The binder covers a surface of loops and short helical stretches on a DUF3783 domain-containing protein from Propionispira. One part of this surface is a loop region rich in lysine, and the other is a largely hydrophobic patch with an arginine at its edge. The target sequence given here may be a single domain of the protein.

Target: MKKQEEVILLYHFLDQTKLQQIKDICKQLKIQTKDIGDEMLGQKVGHLVGRKGFAAIKTEIGEFVFPHEVIVFSNSDRKRLDQVLTAFKEAKIEPIKFKAIVTPFNMFWSLQRLCETMQKEHGAMLKQEPELE

Starting design, a helical minibinder of 75 residues: SEEIIRKARDLLAKIKDPRARRLMRKIIRKFKRGEITLEEREILAVKIYLLMKDEDEVEELLRINNEIDNYIRSQ

In silico complex, binder last:
Amino acid sequence: MKKQEEVILLYHFLDQTKLQQIKDICKQLKIQTKDIGDEMLGQKVGHLVGRKGFAAIKTEIGEFVFPHEVIVFSNSDRKRLDQVLTAFKEAKIEPIKFKAIVTPFNMFWSLQRLCETMQKEHGAMLKQEPELE
Amino acid sequence: SEEIIRKARDLLAKIKDPRARRLMRKIIRKFKRGEITLEEREILAVKIYLLMKDEDEVEELLRINNEIDNYIRSQ
């Protein structure tokens, strides 16, 4: 039985102390983290989280910049998500406005598209229900 | 493009769910005609993904979808 590993993507954390606190908490919870640079904004979320079958796609390096901290959760159920967010709060880490969970819909999106969508939705995308219509 | 179509047909032959088969045929048909957009391909892929139970078939579906996206982006 193949178990999907929990992965957290971290983008645009300029405060290195905050970033290290986040990584330390994730390490304690046994969750892999991946630092994502601007050059990867055009890649699909499914590729960035290492989902089998998602190879890199052809992209041009654009001028898009998303100047906000972003955290993306992959393969964390509700309990694990709550554990991570509670641990951040207990450690007094400043809240991260742009949070998303990988879904069957958004794993096909570029990270840029996910960021733009979160901005339009005023931040968090933590609901997992796909729309089939 | 012929290689992608061949892979997609090989996967279609393995899929048992009649709803997933219809959707996969739709992807293949629209891809051949040059009528499929990235958005439409994503929507169809999600619907097929939710109907599939075999992990090896899911992995192949995802690889084919990625190859289609790369082809569309290169046009």

The target's loop region comprises Lys44 and the stretch from Arg51 to Lys58, with Met1 nearby. The patch comprises Pro104, Phe105, Met107, Phe108 and Trp109, bordered by Arg113. All structures and effects on binding are a prediction model's estimates, plausible at best, and none has been measured.

Each mutant is made from and compared with the reference, the best design up to that point. The first reference is the starting design, which cannot be placed on the target with confidence.

## Mutant 1: E59W

E59W, in binder helix 4, is predicted to diminish binding. It exchanges an acidic side chain for a large aromatic one. Neither design has a reliable position on the target, so contacts cannot explain the difference, and Glu59 stays.

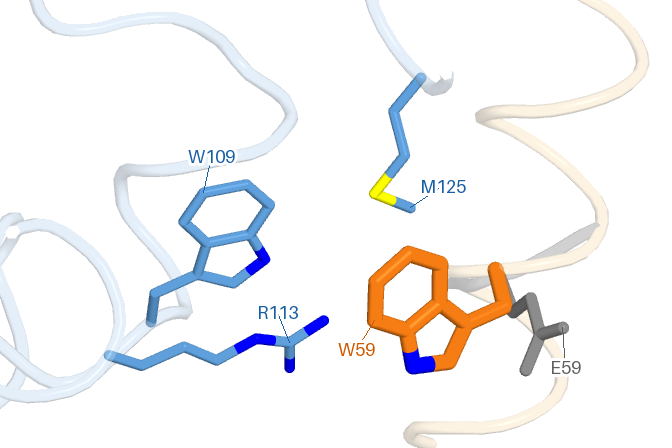
E59W near target Trp109, Arg113 and Met125, with the old binder laid onto the new pose, the old side chain in gray, the new one in orange and target residues in blue. These views use one predicted model apiece and draw its polar contacts as dashes; some don't hold up in repeat predictions, and the text doesn't count them.

## Mutant 2: E42Q+E55D

With E42Q+E55D, the modelled interaction gets weaker. The first substitution removes a negative charge from helix 3, and the second shortens an acidic side chain in helix 4. Either could matter against a basic surface, but the binding mode remains uncertain. Neither is kept.

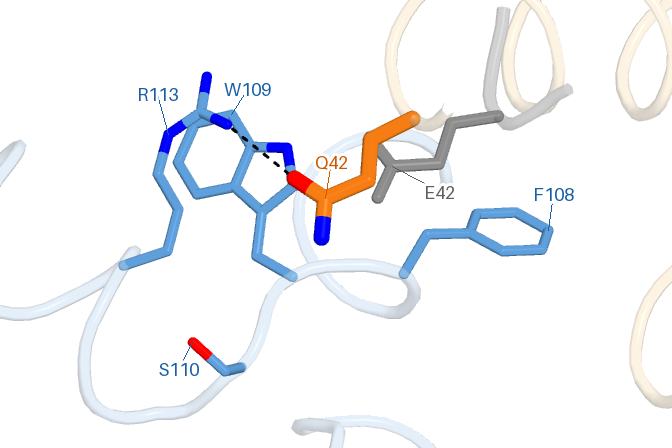
E42Q with target Phe108, Trp109, Ser110 and Arg113.

## Mutant 3: Y49F+L50A

The helix 3 pair Y49F+L50A is predicted to be harmful. Binder Tyr49 loses its hydroxyl, and Leu50 loses most of its hydrophobic side chain. There is no dependable pose before or after, and the two effects cannot be separated. The starting design remains the reference.

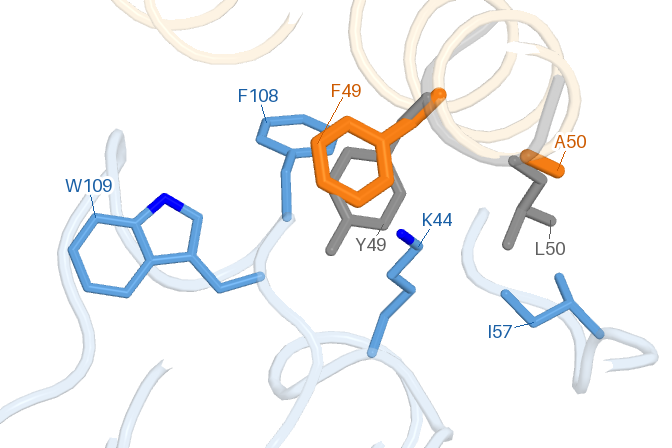
Y49F+L50A with target Lys44, Ile57, Phe108 and Trp109, the old binder laid onto the new pose.

## Mutant 4: E42D+N70W

E42D+N70W is predicted to destabilize the complex. It shortens the acid at position 42 in helix 3 and replaces a small hydrogen-bonding amide in helix 4 with a bulky indole. The binder's placement is again unresolved, so no contact accounts for the result, and both substitutions are dropped.

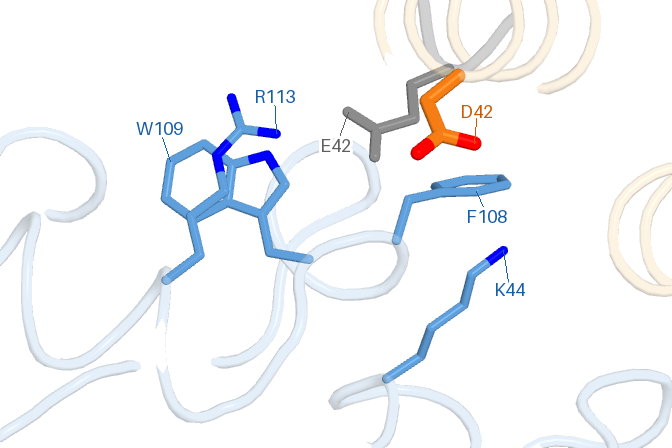
E42D with target Lys44, Phe108, Trp109 and Arg113.

## Mutant 5: V46I+K47R

V46I+K47R, two conservative substitutions in helix 3, is predicted to boost binding. The binder now adopts a defined pose, in which its Ile46 rests against target Phe105 and Phe108, while its Arg47 makes no consistent contact with the target.

Isoleucine is one carbon larger than valine and may fill the space beside the two aromatic rings more completely. That is a plausible explanation, although a contribution from Arg47 cannot be excluded. This mutant becomes the reference.

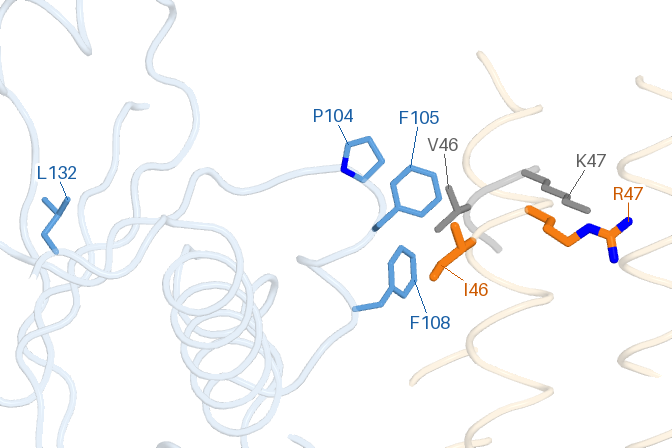
V46I+K47R with target Pro104, Phe105, Phe108 and Leu132.

## Mutant 6: E59L+R73K

The modelled interaction gets much weaker with E59L+R73K, both in helix 4. In the reference, binder Glu59 lies against target Lys52, and binder Arg73 grazes target Ile57 and Lys58. The mutant loses the defined pose and is set aside. An acid may suit the neighborhood of Lys52 better than leucine does, but the shorter lysine at position 73 could share the blame.

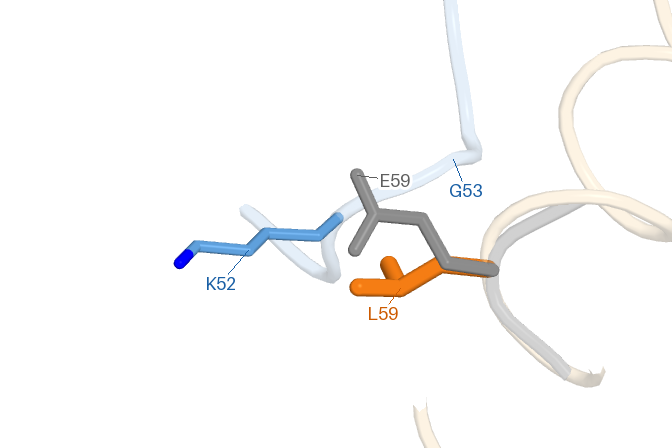
E59L with target Lys52 and Gly53, the mutant laid onto the earlier design's pose.

## Mutant 7: R41K+E55R

R41K+E55R is predicted to be deleterious. Binder Arg41, in helix 3, sits close to the like charge of target Lys44, and lysine preserves that positive charge. Binder Glu55, in helix 4, forms a salt bridge with target Arg51, so arginine there would turn an attraction into a repulsion. The charge reversal is the likelier cause, though it is not tested alone. The mutant has no reliable pose, and the reference stands.

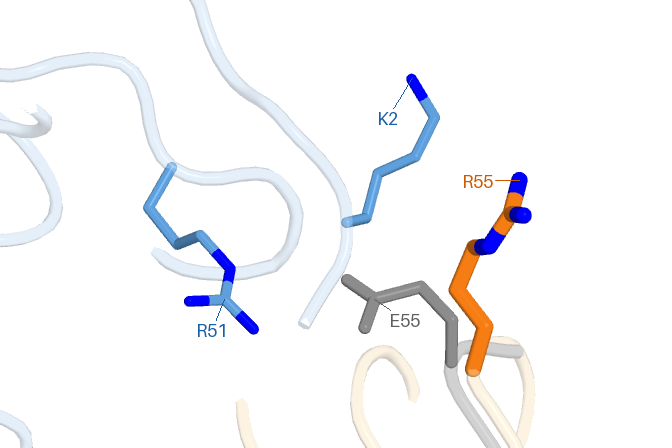
E55R with target Lys2 and Arg51.

## Mutant 8: E42W+R73D

E42W+R73D is predicted to destabilize the complex severely. In the reference, binder Glu42 leans on target Phe108 and forms a salt bridge with target Arg113. Tryptophan cannot supply that charge and needs much more room. Aspartate at position 73 probably falls short of target Ile57 and Lys58, which even arginine only brushes. The binder no longer docks convincingly, and neither substitution is retained.

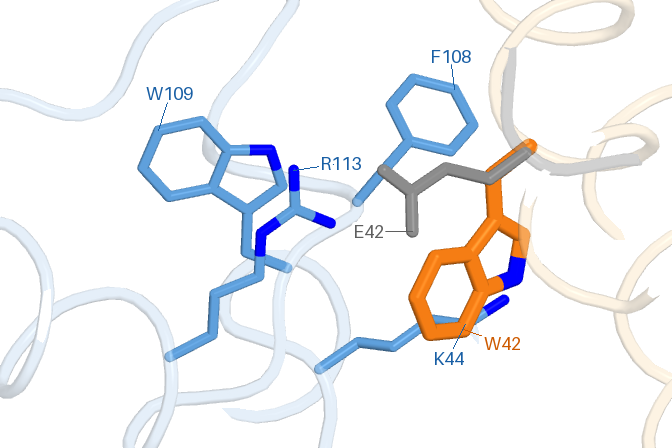
E42W with target Lys44, Phe108, Trp109 and Arg113, the mutant laid onto the earlier design's pose.

## Mutant 9: R22E

R22E, in helix 2, is predicted to be essentially neutral. Neither arginine nor glutamate at this position keeps contact with the target. Making the binder more negative away from the interface thus seems to offer little, even against a basic site. The reference keeps Arg22.

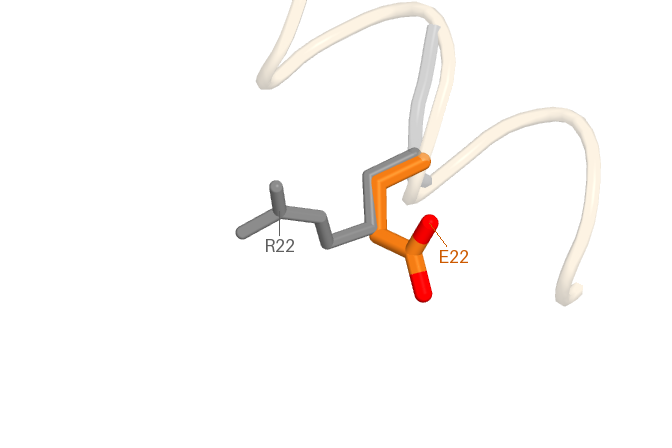
R22E, with no target residue close enough to be drawn.

## Mutant 10: E42D

On its own, E42D is predicted to diminish binding. The reference has binder Glu42 against target Phe108 and paired with target Arg113, whereas the mutant's placement is uncertain. Aspartate keeps the charge but is one methylene shorter, which suggests that this position needs reach as well as a carboxylate. Glu42 stays.

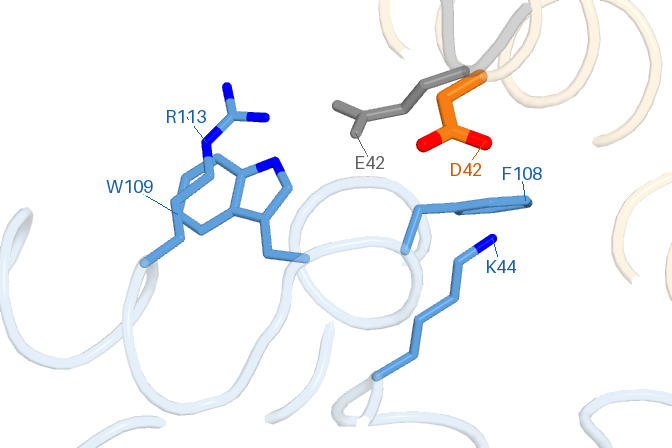
E42D beside target Lys44, Phe108, Trp109 and Arg113.

## Mutant 11: E42M+D69Q

E42M+D69Q is predicted to be very harmful. It removes the acidic partners from the salt bridges between binder Glu42 and target Arg113, and between binder Asp69, in helix 4, and target Lys44. Methionine can still pack and glutamine can still form hydrogen bonds, yet the defined pose disappears. The lost charge pairs are a likely reason, though their separate shares are unknown. The mutant is discarded.

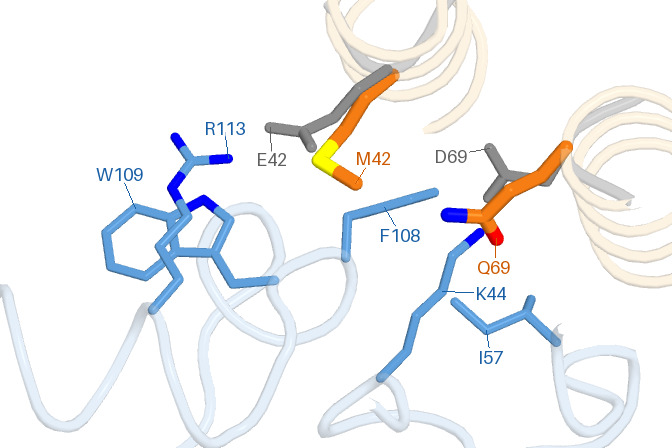
E42M+D69Q with target Lys44, Ile57, Phe108, Trp109 and Arg113, the mutant laid onto the earlier design's pose.

## Mutant 12: I46R+D69Y

With I46R+D69Y, the modelled interaction gets weaker. Arginine brings a charge to the position where binder Ile46 meets target Phe105 and Phe108, and tyrosine cannot reproduce the salt bridge from binder Asp69 to target Lys44. Either mismatch could explain why this mutant cannot be placed reliably. The reference is unchanged.

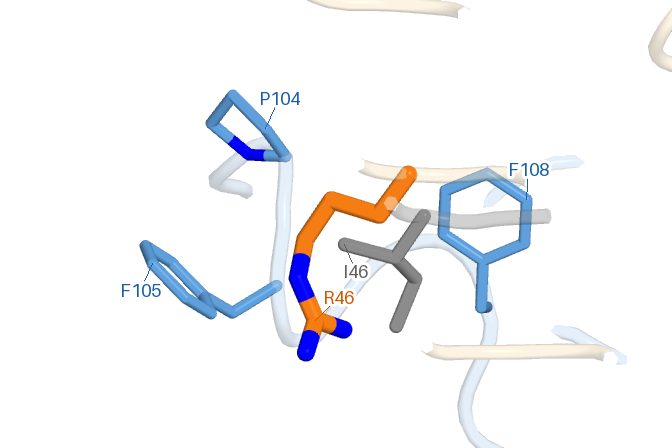
I46R with target Pro104, Phe105 and Phe108.

## Mutant 13: L61F+I64V

L61F+I64V, in helix 4, is predicted to stabilize the complex greatly. Neither position has a lasting contact with the target before or after. New contacts appear elsewhere: binder Ala45 settles against target Phe108, and binder Arg73 now packs against target Ile57.

One hydrophobic side chain grows while the other shrinks, which may adjust the packing between the binder's helices and improve how they meet the target. This is an inference, and neither substitution can be credited alone. Both join V46I+K47R in the new reference.

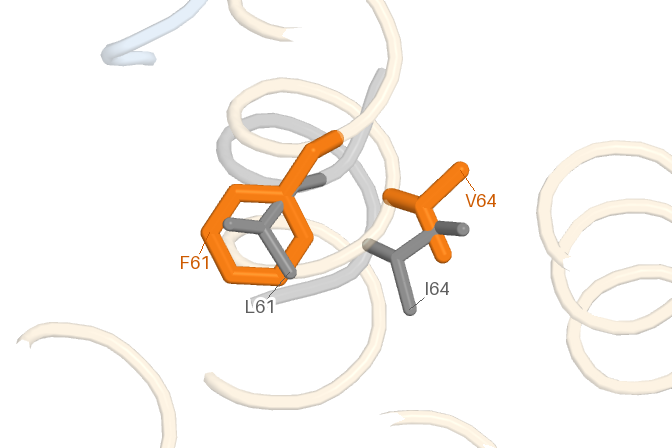
L61F+I64V, with no target residue near enough to be shown.

## Mutant 14: A45T

A45T, in helix 3, is predicted to be strongly deleterious. Threonine touches target Phe108 as alanine does, so a change of partner does not explain the loss. Its branched, polar side chain may fit poorly against the ring, and it is also less favorable in a helix. Ala45 is retained.

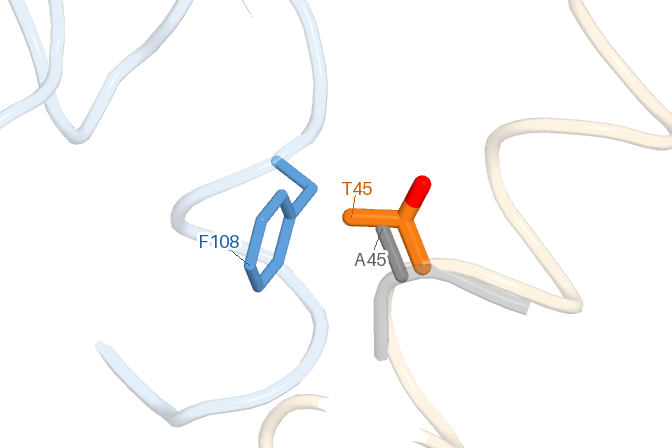
A45T with target Phe108.

## Mutant 15: E59W

Applied to the present reference, E59W is predicted to diminish binding sharply. Tryptophan lies against target Lys52 as glutamate does, but binder Arg63 loses its contact with target Gly53, and binder Arg73 loses its contact with target Lys58. The bulky ring may disturb the fit of helix 4 along the loop. Loss of the negative charge could also matter, which would agree with mutants 1 and 6. Glu59 stays.

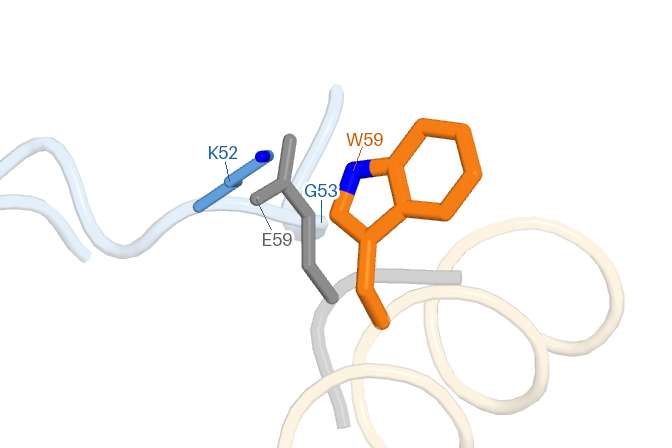
E59W with target Lys52 and Gly53.

## Mutant 16: E42L+V58W

The modelled interaction gets far weaker with E42L+V58W. Leucine cannot maintain the salt bridge from binder Glu42 to target Arg113, and tryptophan adds bulk in helix 4 where binder Val58 only skims target Arg51. The pose becomes uncertain, and the pair is rejected. The result fits a preference for glutamate at position 42, although crowding by Trp58 may contribute.

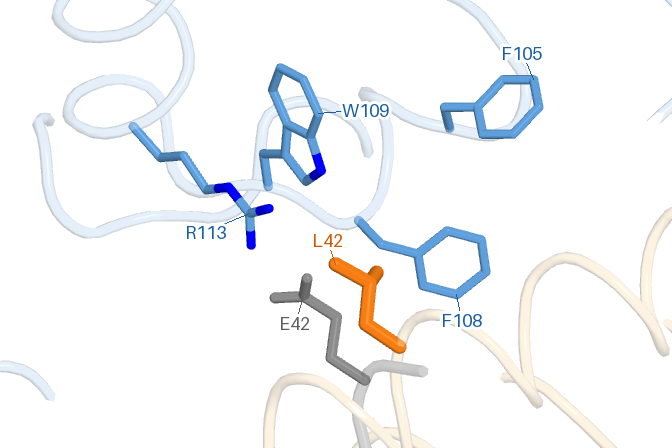
E42L with target Phe105, Phe108, Trp109 and Arg113.

## Mutant 17: R41L

R41L, in helix 3, is predicted to be beneficial. Neither the reference's Arg41 nor the new leucine contacts the target consistently, so direct contacts offer no explanation. In an earlier reference, Arg41 lies near target Lys44, and removing its charge may ease a repulsion that the lysine of mutant 7 would have preserved. The substitution is carried forward.

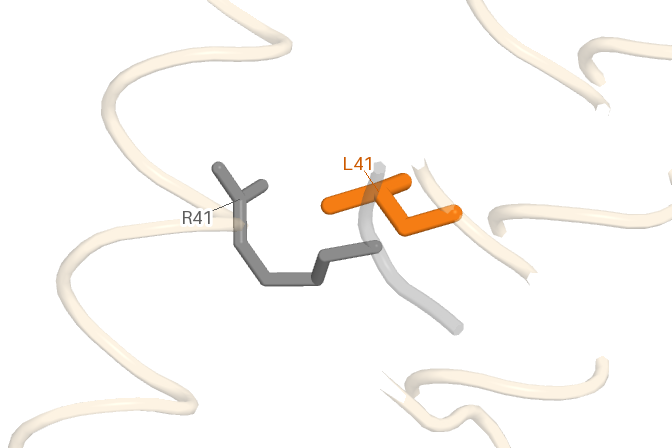
R41L, with no target residue close enough to appear.

## The resulting design and the target's preferences

The best design is mutant 17, which carries R41L+V46I+K47R+L61F+I64V. It is predicted to bind far better than the starting design, and its interface is modelled with confidence.

Final sequence: SEEIIRKARDLLAKIKDPRARRLMRKIIRKFKRGEITLEELEILAIRIYLLMKDEDEVEEFLRVNNEIDNYIRSQ

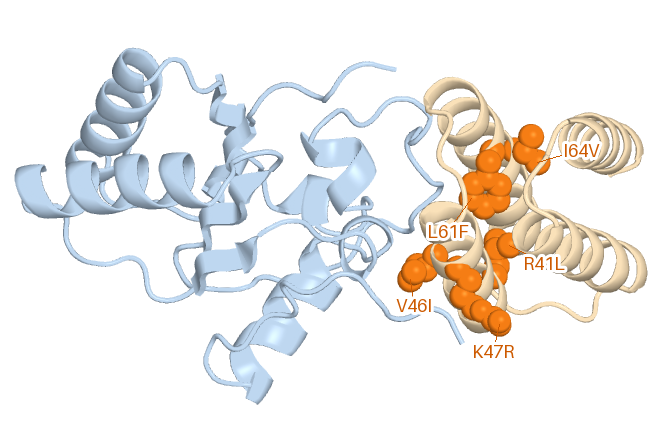
The whole final complex, with the target in pale blue, the binder in pale orange and the side chains that differ from the start as orange spheres.

The predictions favor a binder that covers the target's aromatic patch with closely fitted hydrophobic side chains from helix 3. Position 45 suits a small alanine against target Phe108, and position 46 suits isoleucine against target Phe105 and Phe108. Binder Tyr49 spans target Arg51, Pro104, Met107 and Phe108, and binder Leu50 rests on Pro104. From helix 4, Leu62 links the patch to the loop by touching target Gly53, Phe54 and Phe108.

Around this center, the predictions favor acids placed opposite the target's basic residues. Binder Glu42, Glu55 and Asp69 pair with target Arg113, Arg51 and Lys44, respectively, and binder Glu59 lies against target Lys52. Binder Glu55 also touches target Met1. Single substitutions support glutamate at positions 42 and 59, whereas the evidence at 55 and 69 comes from double mutants.

Along the loop, amide side chains bond to the target's backbone: binder Asn66 to Ala55 and Ala56, and binder Asn70 to Ala56 and Lys58. Binder Arg63 packs against target Gly53, and binder Asn70 and Arg73 against target Ile57. These roles are read from the modelled complex and are not tested singly.

Outside the direct contacts, the predictions favor leucine at binder position 41 and the combination of Phe61 with Val64. They argue against shortening Glu42, neutralizing or reversing the interface acids, placing a charge at position 46, and introducing threonine at 45 or tryptophan at 59.